# A nanobody against a Burkholderia haloacid dehalogenase-like hydrolase

The starting design is a 120-residue nanobody modeled against a haloacid dehalogenase-like hydrolase from Burkholderia, possibly a single domain of it. Its CDR2 loop rests on the end of a target helix, while CDR3 follows the adjoining loop and strand. All structures and binding effects described here are computed estimates that have yet to be tested by experiment.

Target sequence: MKIKIPMPTSNEALTEMPSIRKLPLVVDLDGTLTTTDTLMESVIRAIKRKPGTLLRMPLWLAGGRASFKAKVAEHADFQADALPYRESLIAYLAHERESGRKIVLATAAHRSIAERVSRHLGLFDLVIST

Starting nanobody: QVQLQESGGGLVQAGGSLRLSCAASGSDLIFNNMGWYRQAPGKQRELVAHSSYGGITIYADSVKGRFTISRDNAKNTVYLQMNSLKPEDTAVYYCNARYTPPGQWATDYWGQGTQVTVSS

Modelled complex:
């Protein structure tokens, strides 16, 4: 799911007179920044780390979708550097950031995954997650 | 309080080298994304180099191949190796740390700057 970012307020924009061409770039994680689904990768990693985790997942799912995502993220040894990033998109975003453009990561992924990706890449001025 | 302390600036002949250092103290959350900016007289501050915690680096086109950013995460320190210096590189160099809180716009922290002067 893609989420629109909030526009900077007029006071925050006084030093950066934004034009329509300088609107923030919004980038999604799953299927856009990466070629794979980070929730599914996290599930696989959690099971590889502790196979007994497979037996616990129905219980986590009974607590709701958000609880499931959180438990999976907690139990996965998630390594942001191992994700299959689209390198041409990374290069593009780095170039746009060099020119001073604001870049937003907007994702349905769990906040812990989104924050690890943001810390790893260092490209984002705003991170919106679930 | 977050504090950034630059060192290593000075006067150097064209073609020479300098190494800038920036030591960060305070909250360790702001040490994830650090970099260098510069400002020459009469110009706006511009990005020189940036390093993410994960080692993604960004360089301005004018310094690619000549400048190298590196970092020591254990010491919360970032370095800028400047080789093949040109008079056009003359500027005040500022260390920057950027922190992006969850759901909030990023905050930039700045050092006081260190002067680099390249004579012809």
């Amino acid at each position: 799911m893609k989420i629109k970012i909030p526009m900077p307020t007029s006071n925050e924009a006084l030093t950066e007179m934004p034009s329509i061409r300088k609107l923030p770039l919004v980038v999604d994680l799953d299927g856009t920044l990466t070629t794979t689904d980070t929730l599914m990768e996290s599930v696989i990693r959690a099971i590889k780390r502790k196979p007994g985790t497979l037996l616990r997942m129905p219980l986590w799912l009974a607590g709701g979708r958000a609880s499931f995502k959180a438990k999976v993220a907690e139990h996965a040894d998630f390594q942001a550097d191992a994700l299959p990033y689209r390198e041409s998109l990374i290069a593009y975003l780095a170039h746009e950031r060099e020119s001073g453009r604001k870049i937003v990561l907007a994702t349905a992924a769990h906040r812990s995954i989104a924050e690890r990706v943001s810390r790893h890449l260092g490209l984002f001025d705003l991170v919106i997650s679930t | 309080q977050v504090q950034l302390q630059e060192s290593g600036g000075g006067l150097v002949q064209a073609g020479g080298s300098l190494r800038l250092s920036c030591a960060a103290s305070g909250s360790d959350l702001i040490f994830n994304n650090m970099g260098w900016y510069r400002q020459a007289p009469g110009k706006q501050r511009e990005l020189v180099a940036h390093s993410s915690y994960g080692g993604i680096t960004i360089y301005a086109d004018s310094v690619k191949g000549r400048f190298t950013i590196s970092r020591d995460n254990a010491k919360n320190t970032v370095y800028l190796q400047m080789n093949s210096l040109k008079p056009e590189d003359t500027a005040v160099y500022y260390c920057n740390a950027r922190y992006t809180p969850p759901g909030q716009w990023a905050t930039d922290y700045w050092g006081q700057g260190t002067q680099v002067t390249v004579s012809s």

Residues are numbered sequentially along each chain, not by an antibody scheme. Each step makes swaps in the baseline, the best design so far. Swapped residues are always the binder's, and the partners they touch are the target's.

## CDR2 and CDR3 along the helix and strand

The first step combines Gly54Ile, Ile56Phe and Ile58Leu in CDR2. Gly54 makes a backbone hydrogen bond with target His120, Ile56 lies against Leu121, and Ile58 against Ala94. The variant scores far below the baseline and is dropped. It has no reliable pose, so added bulk is only a possible cause, and no single swap can be blamed.

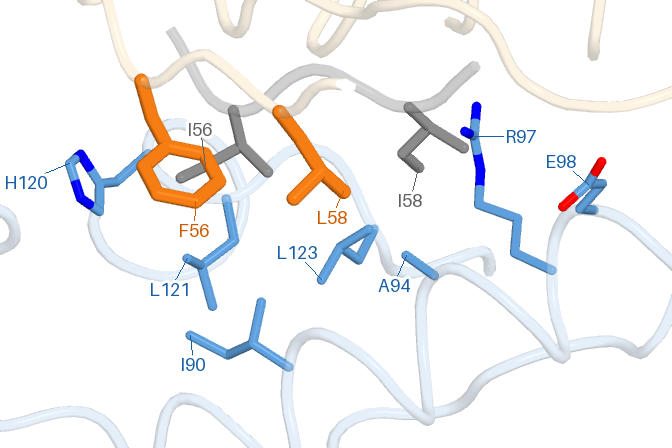
Ile56Phe and Ile58Leu near target Ala94, His120 and Leu121, with old side chains gray, new ones orange and target residues blue. Throughout, dashed lines are the polar contacts of just the one model drawn; the discussion ignores those that don't recur across predictions.

Next come Asn32Ser in CDR1 and Thr100Val and Pro102Tyr in CDR3. Asn32 touches target Arg119, Thr100 bonds to the Phe124 backbone beside Asp125 and Leu126, and Pro102 meets Glu115. The trio is predicted to bind more tightly and becomes the baseline. Ser32 only grazes the target, and Val100 rests on Leu126. Tyr102 spreads across Arg111, Glu115, Val127 and Ile128 and hydrogen-bonds to Ser129. Binder Asp61 also loses its like-charge approach to target Glu98. Broader packing and less repulsion may both help, but the credit cannot be divided.

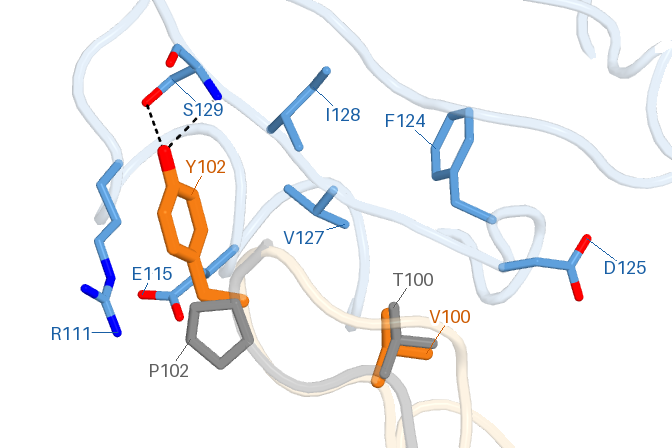
Pro102Tyr and Thr100Val near target Arg111, Glu115, Phe124 and Ser129.

Ile58Tyr replaces a side chain that now leans on target Glu98. The swap is predicted to be neutral and is not kept. Tyr58 covers Ala94, Leu121 and Leu123 and bonds to the Leu121 backbone. Losses elsewhere may offset this, including the bond from binder Asn33 to the target Gly122 backbone.

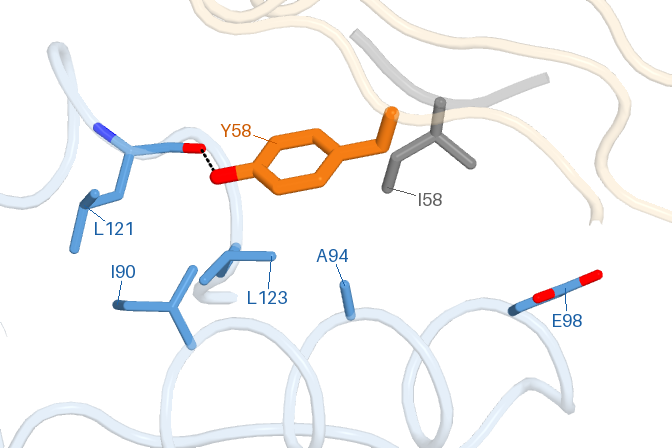
Ile58Tyr near target Ala94, Glu98, Leu121 and Leu123.

Ile56Thr, Val100Leu and Tyr102His alter the contacts with target Leu121, Leu126 and the patch around Arg111, respectively. The result scores level with the baseline, which stands. Thr56 adds a bond to the His120 backbone, Leu100 moves onto Phe124, Asp125 and Val127, and His102 retains Arg111 and Ser129. Either these positions are tolerant or the changes cancel.

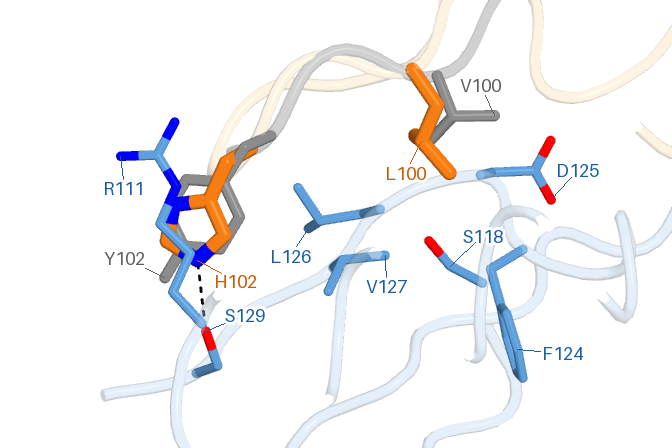
Tyr102His and Val100Leu near target Arg111, Phe124, Val127 and Ser129.

## Around target Arg97 and the end of the helix

His50Phe changes a CDR2 residue that hydrogen-bonds to target Arg97. This design is predicted to bind more weakly and is set aside. Phe50 lies against Arg97 and Gly122, but its ring has no nitrogen to accept a hydrogen bond. The arginine appears to need a polar partner.

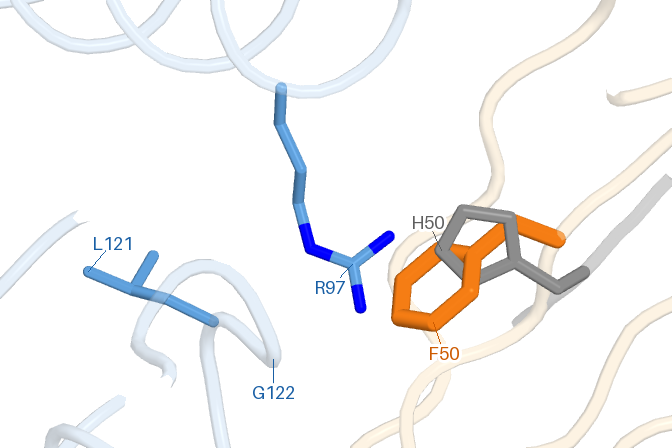
His50Phe near target Arg97, Leu121 and Gly122.

Ser52 bonds to the backbone of target His120 and touches Leu121. Ser52Leu scores below the baseline and is discarded. Leu52 meets Leu121 and Gly122 without that bond, and binder Tyr53 loses its backbone bond to Arg119. A small hydroxyl probably suits the exposed backbone at a helix end better than a bulky hydrocarbon.

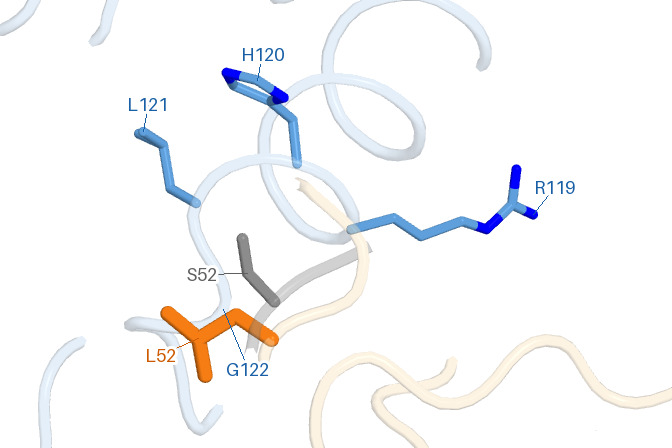
Ser52Leu near target Arg119, His120, Leu121 and Gly122.

Tyr53Pro replaces the neighboring residue, which lies on target Arg119 and pairs with its backbone. The swap is predicted to be strongly deleterious and is rejected. No dependable pose emerges. Proline lacks a backbone NH and restricts the loop's shape, and either could disrupt the pairing.

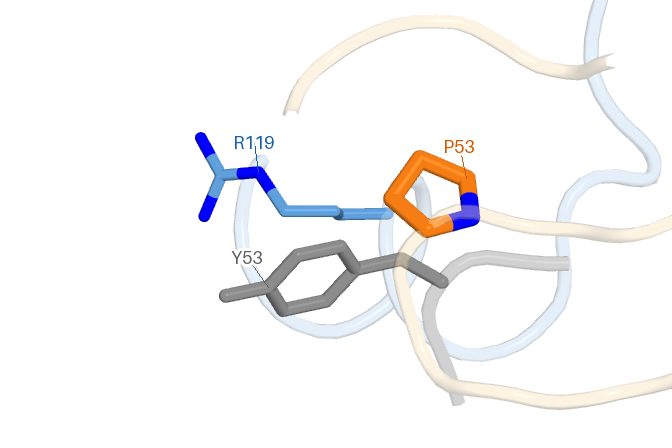
Tyr53Pro beside target Arg119.

In CDR1, Asn33Ser shortens a side chain that touches target Gly122 and bonds to its backbone. The design scores above the baseline and replaces it. Ser33 hydrogen-bonds to Arg97 instead, while binder His50 regains packing on Arg97 and framework Leu47 on Glu98. Binder Gly54 gains a backbone bond to Arg119, though Tyr102 loses one of its bonds to Ser129. The smaller residue plausibly lets this face settle closer while giving the arginine another acceptor.

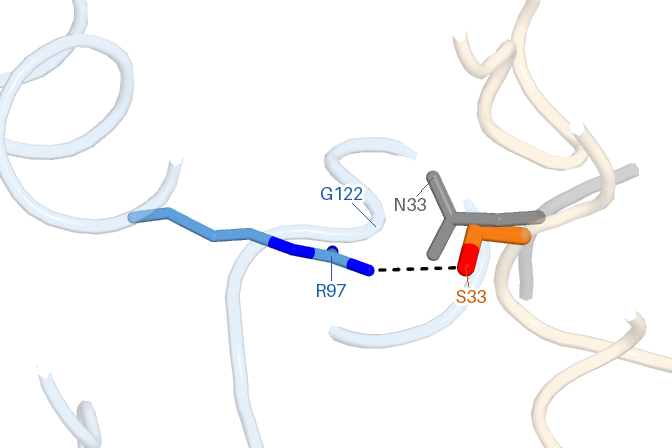
Asn33Ser near target Arg97 and Gly122.

## The hydrophobic patch and the strand edge

Ile56Leu reshapes the side chain resting on target Leu121. Predicted binding is essentially unchanged, and Ile56 stays. Leu56 reaches Leu123 as well, but the two similarly sized hydrocarbons seem to serve equally.

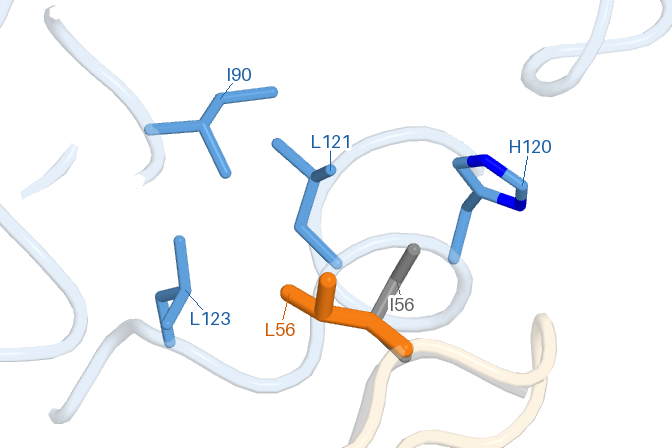
Ile56Leu near target Ile90, Leu121 and Leu123.

Gly103Phe adds a ring where CDR3 pairs with the backbone of target Val127. The variant is predicted to bind more weakly and is dropped. Phe103 touches Ile128, but the backbone bond disappears and binder Tyr102 loses contact with Glu115 and Val127. Glycine probably permits a close approach to the strand that the ring prevents.

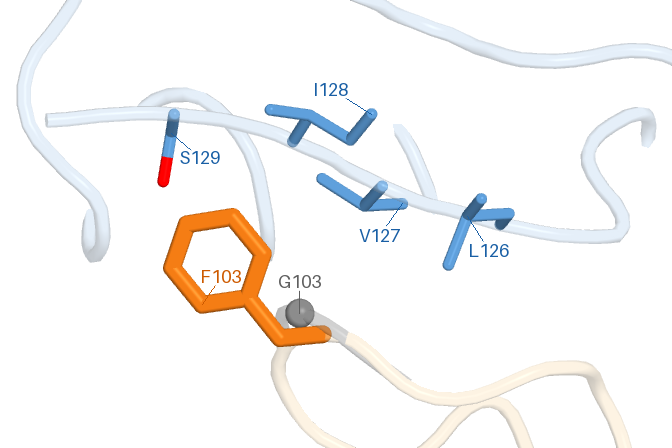
Gly103Phe near target Leu126, Val127 and Ile128.

The next step joins Leu29Ile, Ile58Asn and Val100Thr. Leu29 has no lasting target contact, Ile58 sits on Ala94, and Val100 on Leu126. Together the swaps are predicted to be neutral, and none is retained. Ile29 still makes no steady contact, Asn58 bonds to Glu98, and Thr100 to the Phe124 backbone. The hydrogen bonds may roughly repay the lost packing.

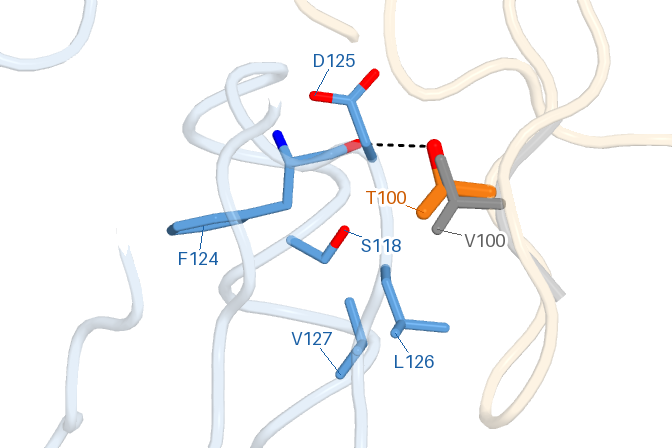
Val100Thr near target Phe124, Asp125 and Leu126.

Ile58Tyr returns, now alongside Ser33 and with Ile58 resting on target Ala94. It is predicted to be beneficial and joins the baseline. Tyr58 again covers Ala94, Leu121 and Leu123 and bonds to the Leu121 backbone, while binder Ile56 leaves Leu121. The ring suits a hydrophobic patch, and the hydroxyl suits its polar rim. The only sequence difference from the earlier attempt is at position 33, so the gain may arise because there is no longer an Asn33 bond to forfeit.

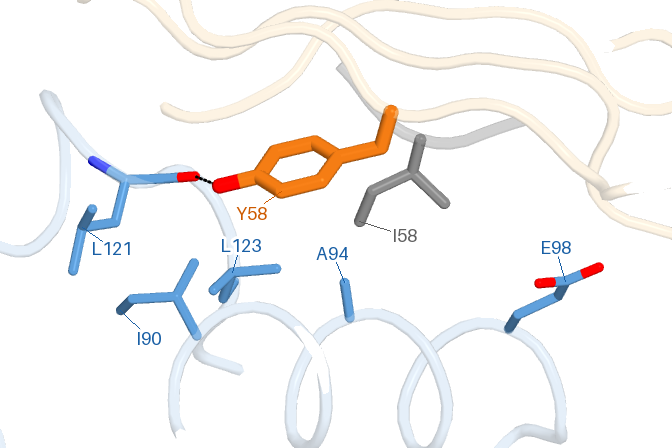
Ile58Tyr near target Ile90, Ala94, Leu121 and Leu123.

## CDR3 beside target Asp125

Ala106 touches target Asp125 and pairs with its backbone. Ala106Ser scores about the same as the baseline and is not adopted. Ser106 keeps the same contacts, and its hydroxyl finds no evident partner.

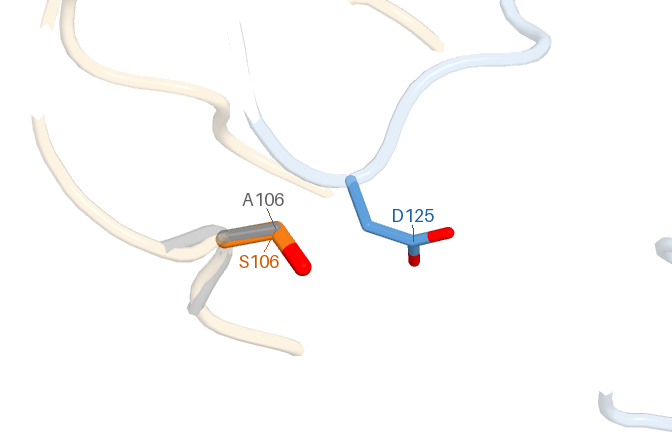
Ala106Ser beside target Asp125.

Ala106His puts a larger polar group at the same Asp125 contact. This too is predicted to be neutral, so alanine remains. His106 keeps the backbone pairing, adds hydrogen bonds to Asp125 and Glu12, and touches target Lys102. Such bonds may merely replace bonds to water, which would explain why more contacts bring no gain.

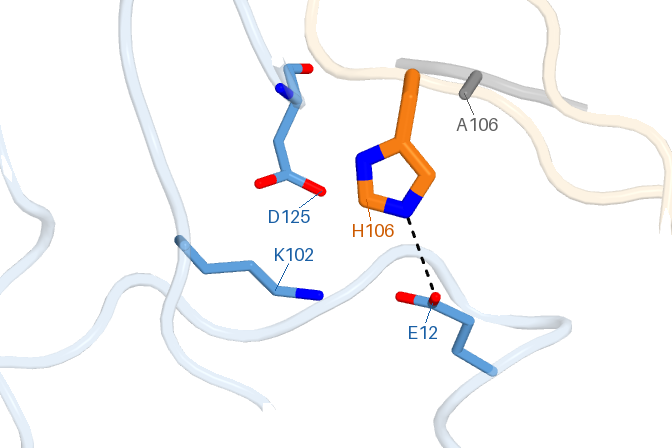
Ala106His near target Glu12, Lys102 and Asp125.

## The helix end and its flanks

Ser52Leu is tried on the current baseline, where Ser52 still bonds to the target His120 backbone and touches Leu121. It scores far below the baseline and is rejected. The pose shifts, Leu52 only brushes the helix end, and binder Ser33 and His50 both lose their bonds to Arg97. The extra bulk seems to pry apart the surrounding polar network.

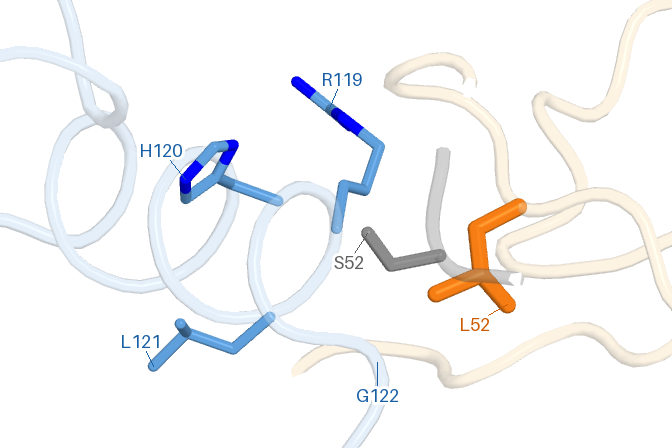
Ser52Leu near target His120, Leu121 and Gly122.

Tyr58Val, Val100Thr and Gln104Glu come together. Tyr58 occupies the Ala94, Leu121 and Leu123 patch, Val100 touches Leu126, and Gln104 skims Asp125 and Leu126. The combination is predicted to bind more weakly and is discarded. Val58 scarcely reaches Ala94, Thr100 bonds to the Phe124 backbone, and Glu104 remains peripheral. Losing the tyrosine is a likely cause, although a negative charge near target Asp125 could contribute.

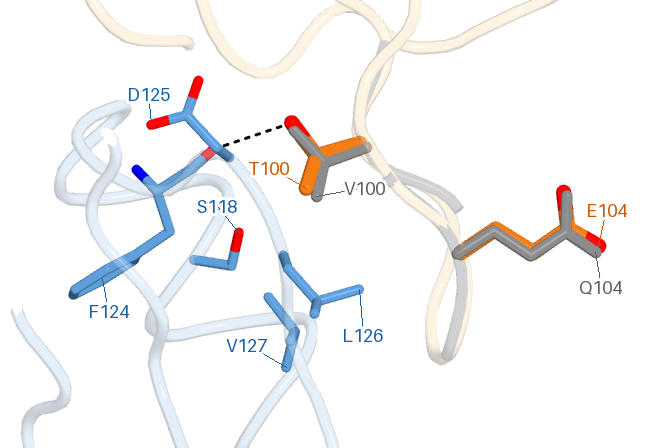
Val100Thr and Gln104Glu near target Phe124, Asp125 and Leu126.

Ile56Val, Tyr102Gly and Ala106Val follow. Ile56 now touches target His120, Tyr102 lies across Arg111, Glu115 and Val127, and Ala106 pairs with Asp125. The variant scores on a par with the baseline, which is retained. Both valines preserve the old contacts, whereas Gly102 makes only glancing ones, and binder Arg98 gains packing on target Arg97. The contacts do not clearly explain why losing the ring costs so little, and they caution against crediting Tyr102 alone for the earlier gain.

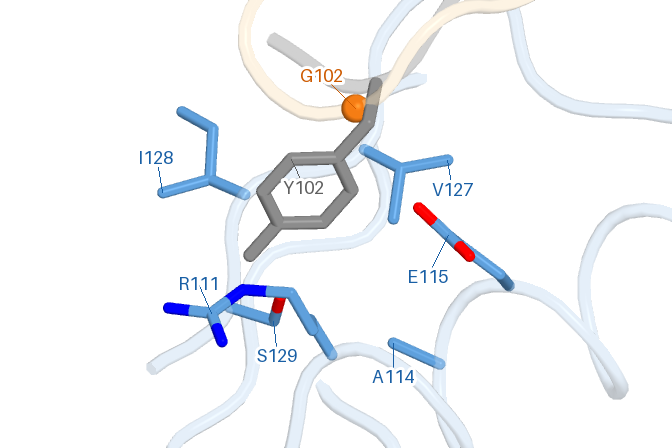
Tyr102Gly near target Arg111, Glu115 and Val127.

## What this surface asks of a binder

The best design carries Asn32Ser, Asn33Ser, Ile58Tyr, Thr100Val and Pro102Tyr. It scores far above the starting nanobody, with moderate confidence in its modeled interface.

Final nanobody: QVQLQESGGGLVQAGGSLRLSCAASGSDLIFSSMGWYRQAPGKQRELVAHSSYGGITYYADSVKGRFTISRDNAKNTVYLQMNSLKPEDTAVYYCNARYVPYGQWATDYWGQGTQVTVSS

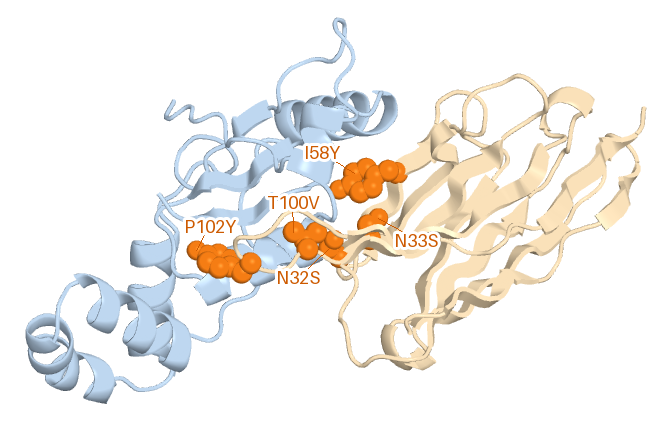
The whole final complex, with the target pale blue, the binder pale orange and side chains that differ from the start as orange spheres.

The predictions favor compact polar residues around target Arg97 and the helix end. Binder Ser33 and His50 accept hydrogen bonds from the arginine, Ser52 meets the His120 backbone, and Tyr53 and Gly54 pair with the backbone of Arg119. With Ser33 present, tyrosine is favored at binder position 58, covering target Ala94, Leu121 and Leu123.

In CDR3, the models favor keeping the backbone pairings of Gly103 with target Val127 and of position 106 with Asp125. Binder Trp105, on target Lys102, Val104 and Leu126, and the salt bridge from binder Arg98 to Asp125 also appear in both the starting and final models, though neither is varied. Binder positions 56, 100, 102 and 106 look more permissive, although 100 and 102 are changed only in combinations.

The predictions disfavor bulk at binder positions 52 and 103, proline at 53 and a nonpolar ring at 50. On this surface, added packing is generally not predicted to repay the loss of a well-placed hydrogen bond.